Side-chain preferences of a minibinder against a mycobacterial serine/threonine protein kinase

A tyrosine, presented on a helix just beyond a run of prolines, was the most distinctive residue of the site studied on this serine/threonine protein kinase from Mycobacterium sp. Most of the surrounding surface consisted of loops. All structures and changes in binding described here were computational predictions rather than experimental observations.

The target had the sequence: MTEPPINEPPPAETITYEFHDASVPPPYHRSFVLTFDSDRARIVVDSYGQVLAEQTAPMNTGLWQQVAGSIPRDLVVQEPAEGCTGGTGFTVSVAEGGAVSFALSGSECGGANSNAAERLADWVAPVRALFPPMDQLAPDG

The starting design, a 63-residue minibinder, had the sequence: QLYSPPLGKLLEHMLEWYGPKSKKEAKQILLEHFRNDPEKFGPKSEKEMEAVAEEFVEEYFSR

Co-folded model of the target and the binder:
């Protein structure tokens, strides 16, 4: 960290939540990245790297304080059983001053990490709700 | 028929994508996805998962 913010060293400046869809055909594959800070939120939806949708929405102070203040940093993620087909993935990271200060990733497979995935999805849901449902944002192809 | 037309279309594309060589392989693929991704495939009991996968695979390989 080369230079912290002068009078606001907040614990989270930019939060990124990623949902990694299961291995389904590209017309049905919808991964997304939510990036948000105190000013705005942005969603990018892709199918195997091909961007299908991108939107930005304003962030309000109350929502930001809620989600930034309740990052589930204490989650425990276990390695799922090898060879799982149809599993989904999740990633959360926090960047402070442009440097990653917290990161957590895992996959939900065969019941592994279902509680962690649910807690992360529940935690981020108010930010995700700033944007349309997936069937409107990036309908199956 | 134990599955909706939209689900049937998704399952057809799934099997075309994976290219399984047998009904057993195809059924295993579908069952793993049903268990791991109920939001995409719909919530199902184990009995329903088995019945839907079996019915679809039998129909798919009869074409």
């Amino acid at each position: 960290m080369t230079e912290p913010p002068i009078n606001e060293p907040p614990p989270a400046e930019t939060i990124t939540y990623e949902f990694h869809d299961a291995s389904v055909p590209p017309p049905y594959h919808r991964s997304f990245v939510l990036t948000f800070d105190s000013d705005r939120a942005r969603i990018v939806v892709d199918s195997y790297g091909q961007v299908l949708a991108e939107q930005t929405a304003p962030m309000n102070t109350g929502l930001w304080q809620q989600v930034a203040g309740s990052i589930p940093r204490d989650l425990v993620v276990q390695e799922p059983a090898e060879g799982c087909t149809g599993g989904t993935g999740f990633t959360v990271s926090v960047a402070e001053g442009g440097a990653v200060s917290f990161a957590l990733s895992g996959s939900e497979c065969g019941g592994a990490n279902s509680n962690a995935a649910e807690r992360l999805a529940d935690w981020v849901a108010p930010v995700r709700a700033l944007f349309p449902p997936m069937d409107q944002l990036a309908p199956d192809g | 028929q134990l599955y909706s037309p939209p689900l049937g279309k998704l399952l057809e594309h799934m099997l075309e994508w994976y290219g399984p060589k047998s009904k057993k392989e195809a059924k295993q693929i579908l069952l793993e996805h049903f268990r791991n991704d109920p939001e995409k495939f719909g919530p199902k009991s184990e009995k329903e998962m088995e019945a839907v996968a079996e019915e679809f695979v039998e129909e798919y390989f009869s074409r």

In the starting model, L10, H13, M14 and W17 of the binder's first helix lay against target V24, P25, P26 and Y28. The second helix met the loops around target T85 and C109, and the following binder loop approached target D21. Each step edited the current lead, meaning the best design up to that point, and was judged against it.

The sequence containing M14Y and F41V was predicted to bind more loosely than the starting design. Binder M14 had packed on target V24 and P25, whereas loop residue F41 only grazed V24. The variant could not be placed reliably on the target. A rigid ring may have fitted less well than flexible methionine, but the two edits were not separated.

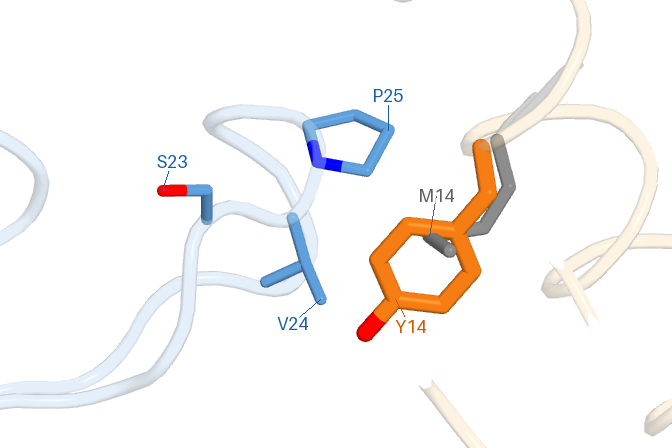
M14Y overlaid on the earlier design's pose, with the old side chain in gray, the new one in orange and target S23, V24 and P25 in blue. These views use one predicted model apiece and draw its polar contacts as dashes; the text follows the consensus of the predictions, so the two can differ.

Under L10I and S22N, the modelled interface became weaker, and no dependable binding arrangement emerged. Binder L10 had rested on target Y28, while S22, in a loop, made no lasting contact. Isoleucine branches close to the backbone and might have packed less well on the ring, although an effect of S22N could not be excluded.

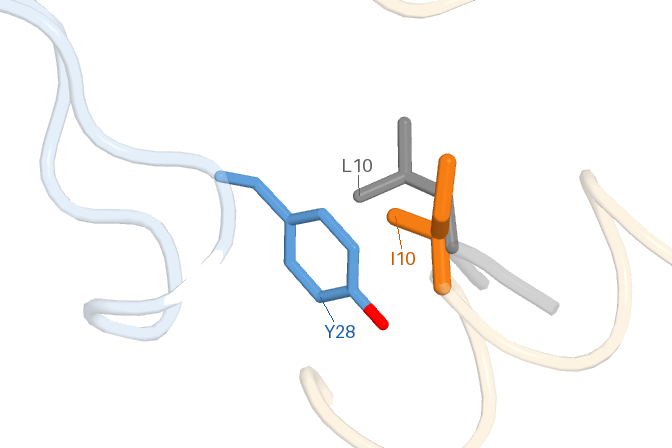
L10I beside target Y28.

The computed affinity of the variant carrying K9N and H33Y was lower than that of the current lead. Binder K9 had only brushed target Y28, but H33, in the second helix, had packed on target T85 and G86. Tyrosine may have been too large there, though the paired edits and the variant's uncertain placement left the cause open.

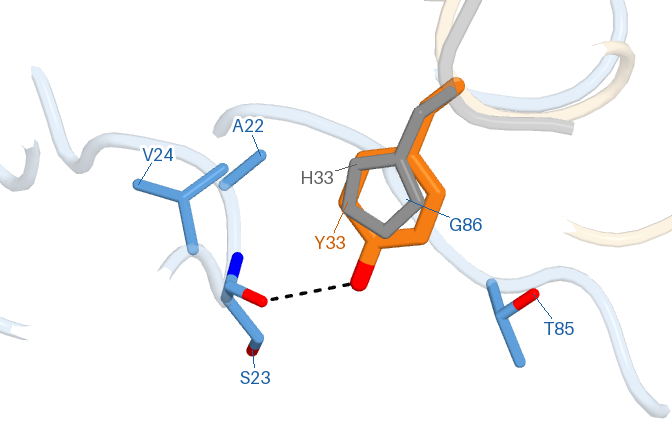
H33Y with target A22, S23, V24, T85 and G86.

The sequence containing H33L was predicted to bind about as tightly as before, and the edit was not kept. Leucine retained the packing on target T85 but lost G86, while binder M14 gained contact with target Y28. The polar ring of histidine therefore appeared dispensable.

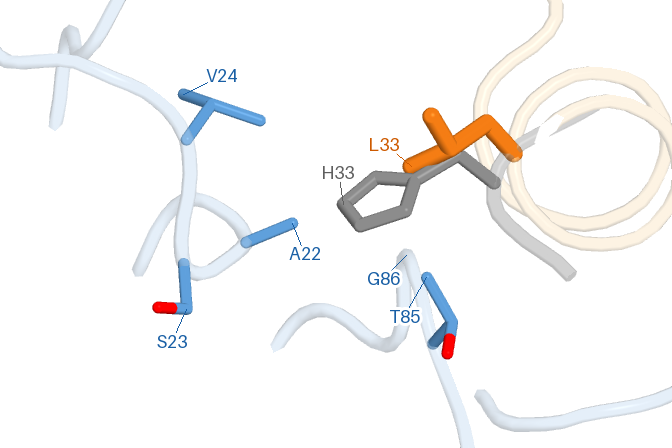
H33L with target A22, S23, V24, T85 and G86.

Under N36L, the interface was expected to weaken. Binder N36, at the end of the second helix, had packed on target G86, G87 and C109 and hydrogen-bonded to the backbone of G110. Glycine-rich loops offer mainly backbone groups, which an amide can bond to and leucine cannot, and this may explain why the variant found no convincing position.

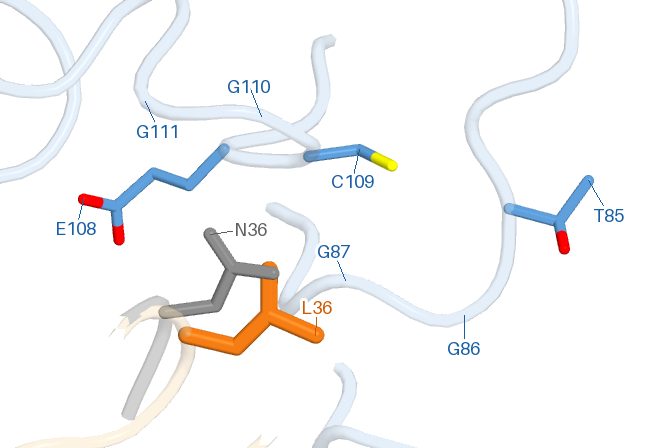
N36L among target T85 to G87 and E108 to G111.

The L10Q variant's predicted affinity fell below that of the current lead, and its placement was unresolved. The edit put a polar amide where leucine had packed on target Y28, suggesting that this aromatic ring preferred a hydrophobic partner.

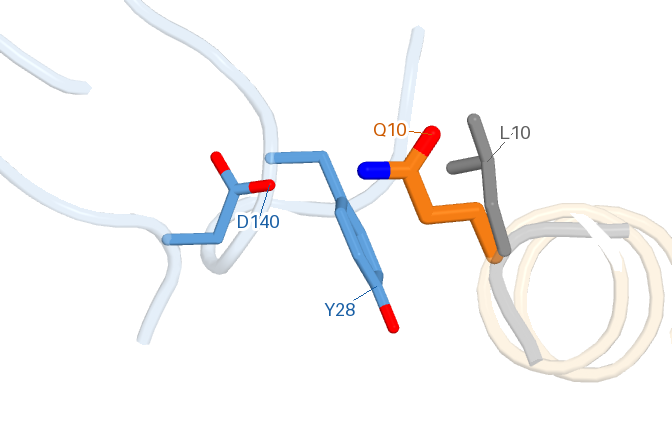
L10Q overlaid on the earlier design's pose, with target Y28 and D140.

The sequence containing K40R was predicted to bind far more tightly and became the current lead. Like lysine, arginine in this binder loop formed a salt bridge with target D21, packed on V24 and hydrogen-bonded to the backbone of Y28. Meanwhile, an unfavorable approach between binder D37 and target D21, both negatively charged, disappeared. Arginine's broad, flat guanidinium group may have served the acid and the backbone together with better geometry, but the contacts alone did not explain so large a gain.

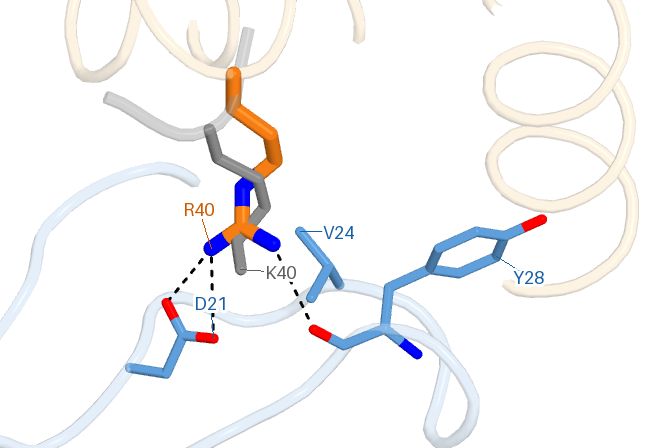
K40R with target D21, V24 and Y28.

Under R40A, the modelled interface became far weaker, with no well-defined bound arrangement. Alanine has neither the charge to pair with target D21 nor a side chain able to bond to the backbone of Y28, so the result supported an anchoring role for binder position 40.

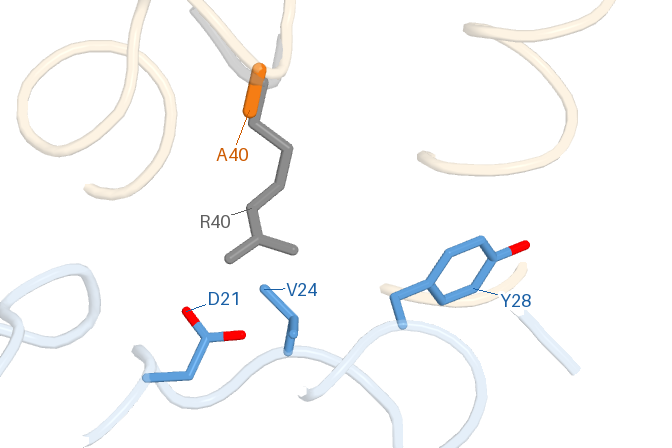
R40A overlaid on the earlier design's pose, with target D21, V24 and Y28.

Compared with the current lead, the W17Y variant had a lower computed affinity. Tryptophan, in the first helix, had packed on target P25, P26 and Y48, and tyrosine kept the prolines while exchanging Y48 for V24. Binder N36 gained a hydrogen bond to the backbone of target T85, but binder D37 again approached target D21. That repulsion, or a hydroxyl placed against a nonpolar patch, may have accounted for the loss.

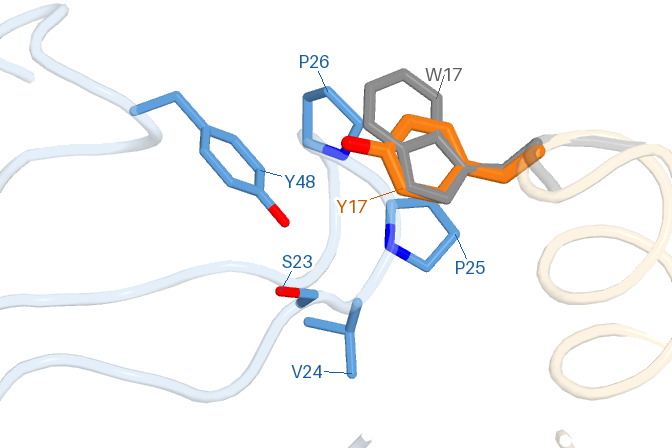
W17Y with target S23 to P26 and Y48.

The sequence containing Y18D was predicted to bind far more loosely. Binder Y18 had reached from the first helix to hydrogen-bond with the backbone of target S23 and pack on T85. No trustworthy complex was obtained for the variant, but aspartate was probably too short to span those loops and offered no ring for packing.

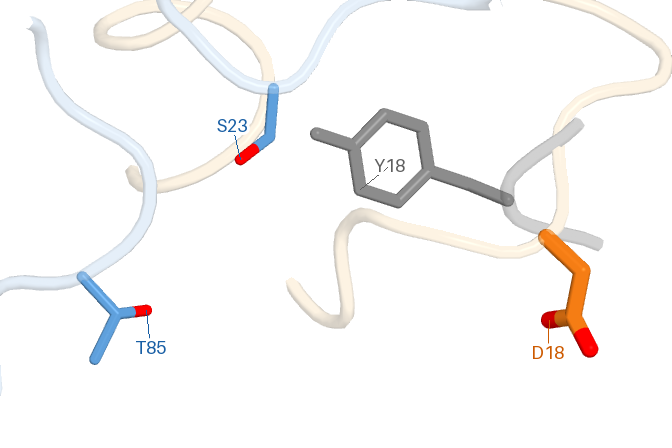
Y18D with target S23 and T85.

Under W17F, the predicted interface became stronger, and the edit joined K40R in the current lead. Phenylalanine gave up target Y48 and packed on V24, P25 and P26, while binder N36 gained the hydrogen bond to the T85 backbone, all as with tyrosine. This time, however, binder D37 did not approach target D21. Aromatic faces pack well on proline rings, and the comparison suggested that the smaller ring was beneficial provided it carried no hydroxyl.

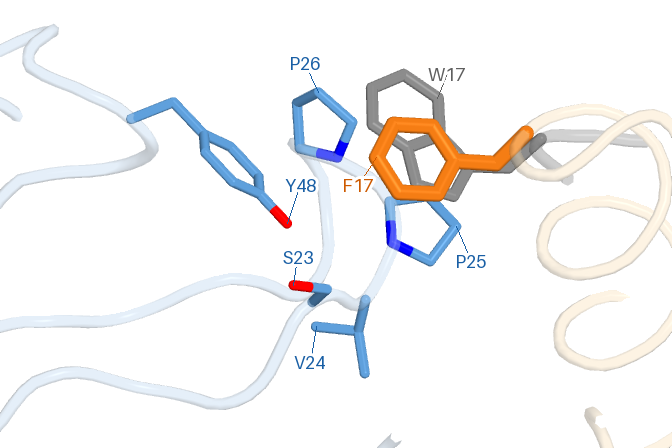
W17F with target S23 to P26 and Y48.

The variant combining M14K and F17I had a far lower expected affinity than the current lead and could not be positioned with confidence. Binder M14 and F17 had together covered target V24, P25 and P26. Adding a charge against this nonpolar ridge and removing a ring could each have been costly, and this step did not distinguish them.

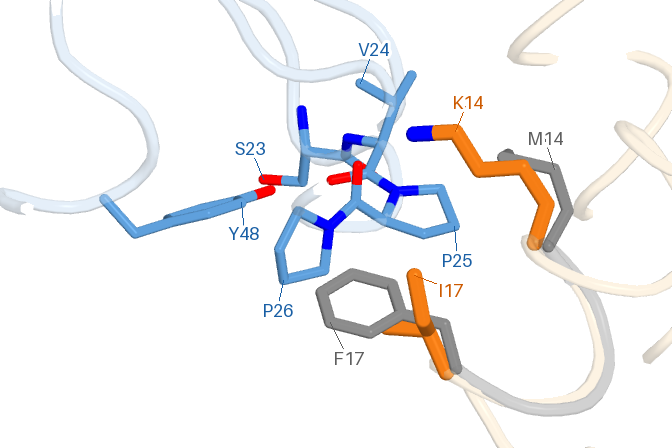
M14K and F17I overlaid on the earlier design's pose, with target S23 to P26 and Y48.

The sequence containing E32S and R40H was modelled as binding far more loosely, with no settled orientation. Binder E32, in the second helix, had packed on and hydrogen-bonded to target T85, while R40 had paired with target D21. Histidine is shorter than arginine and mostly uncharged, so a lost salt bridge was a plausible cause given R40A, although E32S may have contributed.

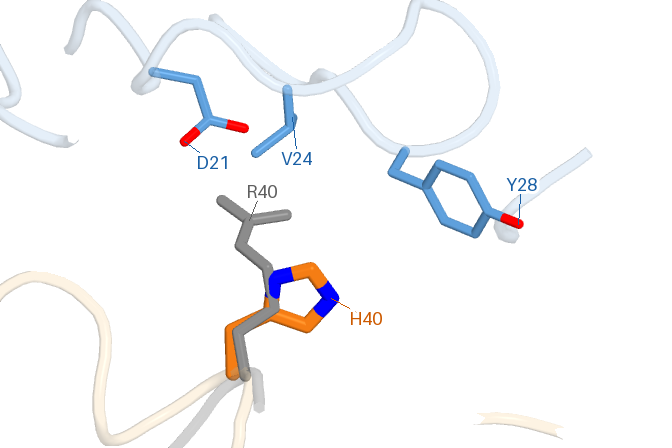
R40H overlaid on the earlier design's pose, with target D21, V24 and Y28.

Under E32N, the computed interface was neither appreciably stronger nor weaker, and the current lead stood. Asparagine kept a hydrogen bond to target T85 but no longer packed on it. Binder H33 gained packing on target S23, and binder N36 on target G87, which may have offset that loss.

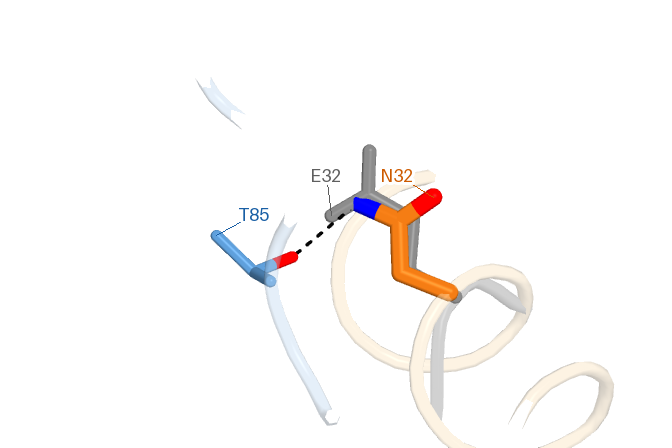
E32N beside target T85.

With F17I alone, predicted affinity was far lower than that of the current lead. Phenylalanine had covered target V24, P25 and P26, whereas the isoleucine variant had no reliable placement. Hydrophobicity alone thus seemed insufficient, and the prolines apparently called for a flat ring. This edit could also have accounted for the earlier loss alongside M14K, leaving the effect of that lysine unknown.

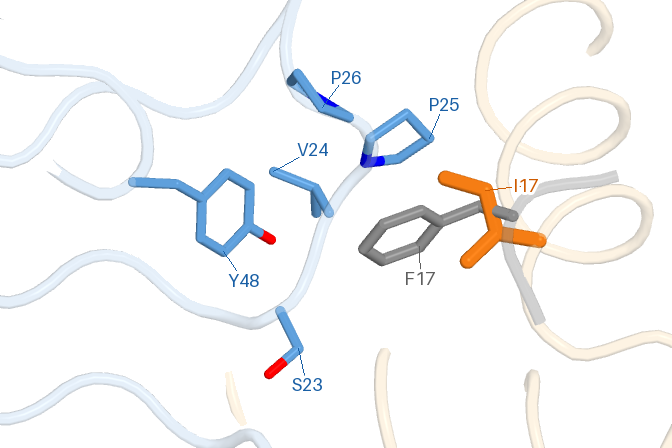
F17I with target S23 to P26 and Y48.

The sequence containing L10F and E32D was predicted to bind more tightly and became the current lead. Binder F10 kept the packing on target Y28 and also reached V24, while the shorter D32 still packed on target T85 but lost its hydrogen bond. The wider hydrophobic contact was the likelier source of the gain, although neither edit was tested alone.

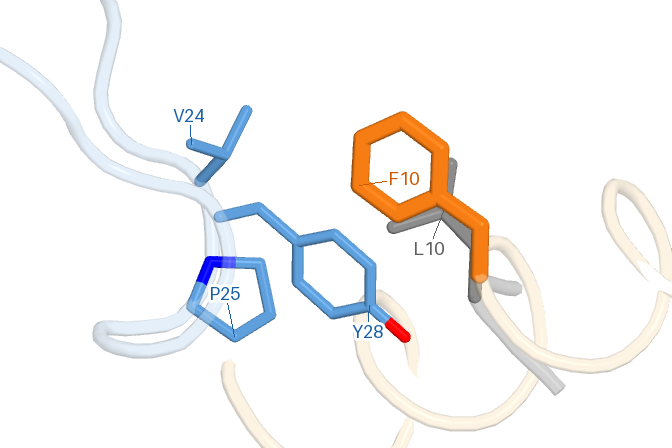
L10F with target V24, P25 and Y28.

The best design overall therefore carried L10F, W17F, E32D and K40R. Its interface was modelled with confidence, and it was predicted to bind far better than the starting design.

Its sequence was: QLYSPPLGKFLEHMLEFYGPKSKKEAKQILLDHFRNDPERFGPKSEKEMEAVAEEFVEEYFSR

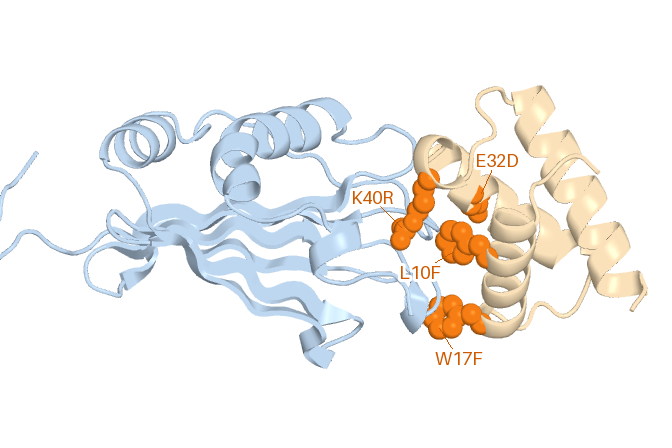
The whole final complex, with the target in pale blue, the binder in pale orange and the side chains that differ from the start as orange spheres.

Taken together, the predictions favored a binder that combined a charged anchor with a nonpolar helical face. The anchor was arginine at binder position 40, engaging target D21, V24 and the backbone of Y28. The face covered target V24, P25, P26 and Y28, with phenylalanine preferred at binder position 17 and a hydrophobic residue, probably best phenylalanine, at position 10. Binder M14, never edited alone, and H13, which hydrogen-bonded to target Y28 and was never edited, completed that surface.

Along the target's loops, the predictions favored side chains able to hydrogen-bond to backbone, namely binder Y18 for target S23 and binder N36 for target T85 and G110. Binder positions 32 and 33 were more permissive, accepting asparagine and leucine respectively. The changes to avoid, on this computed evidence, were a short, uncharged residue at position 40, isoleucine or tyrosine at 17, a polar amide at 10, a short acid at 18 and a purely hydrophobic side chain such as leucine at 36.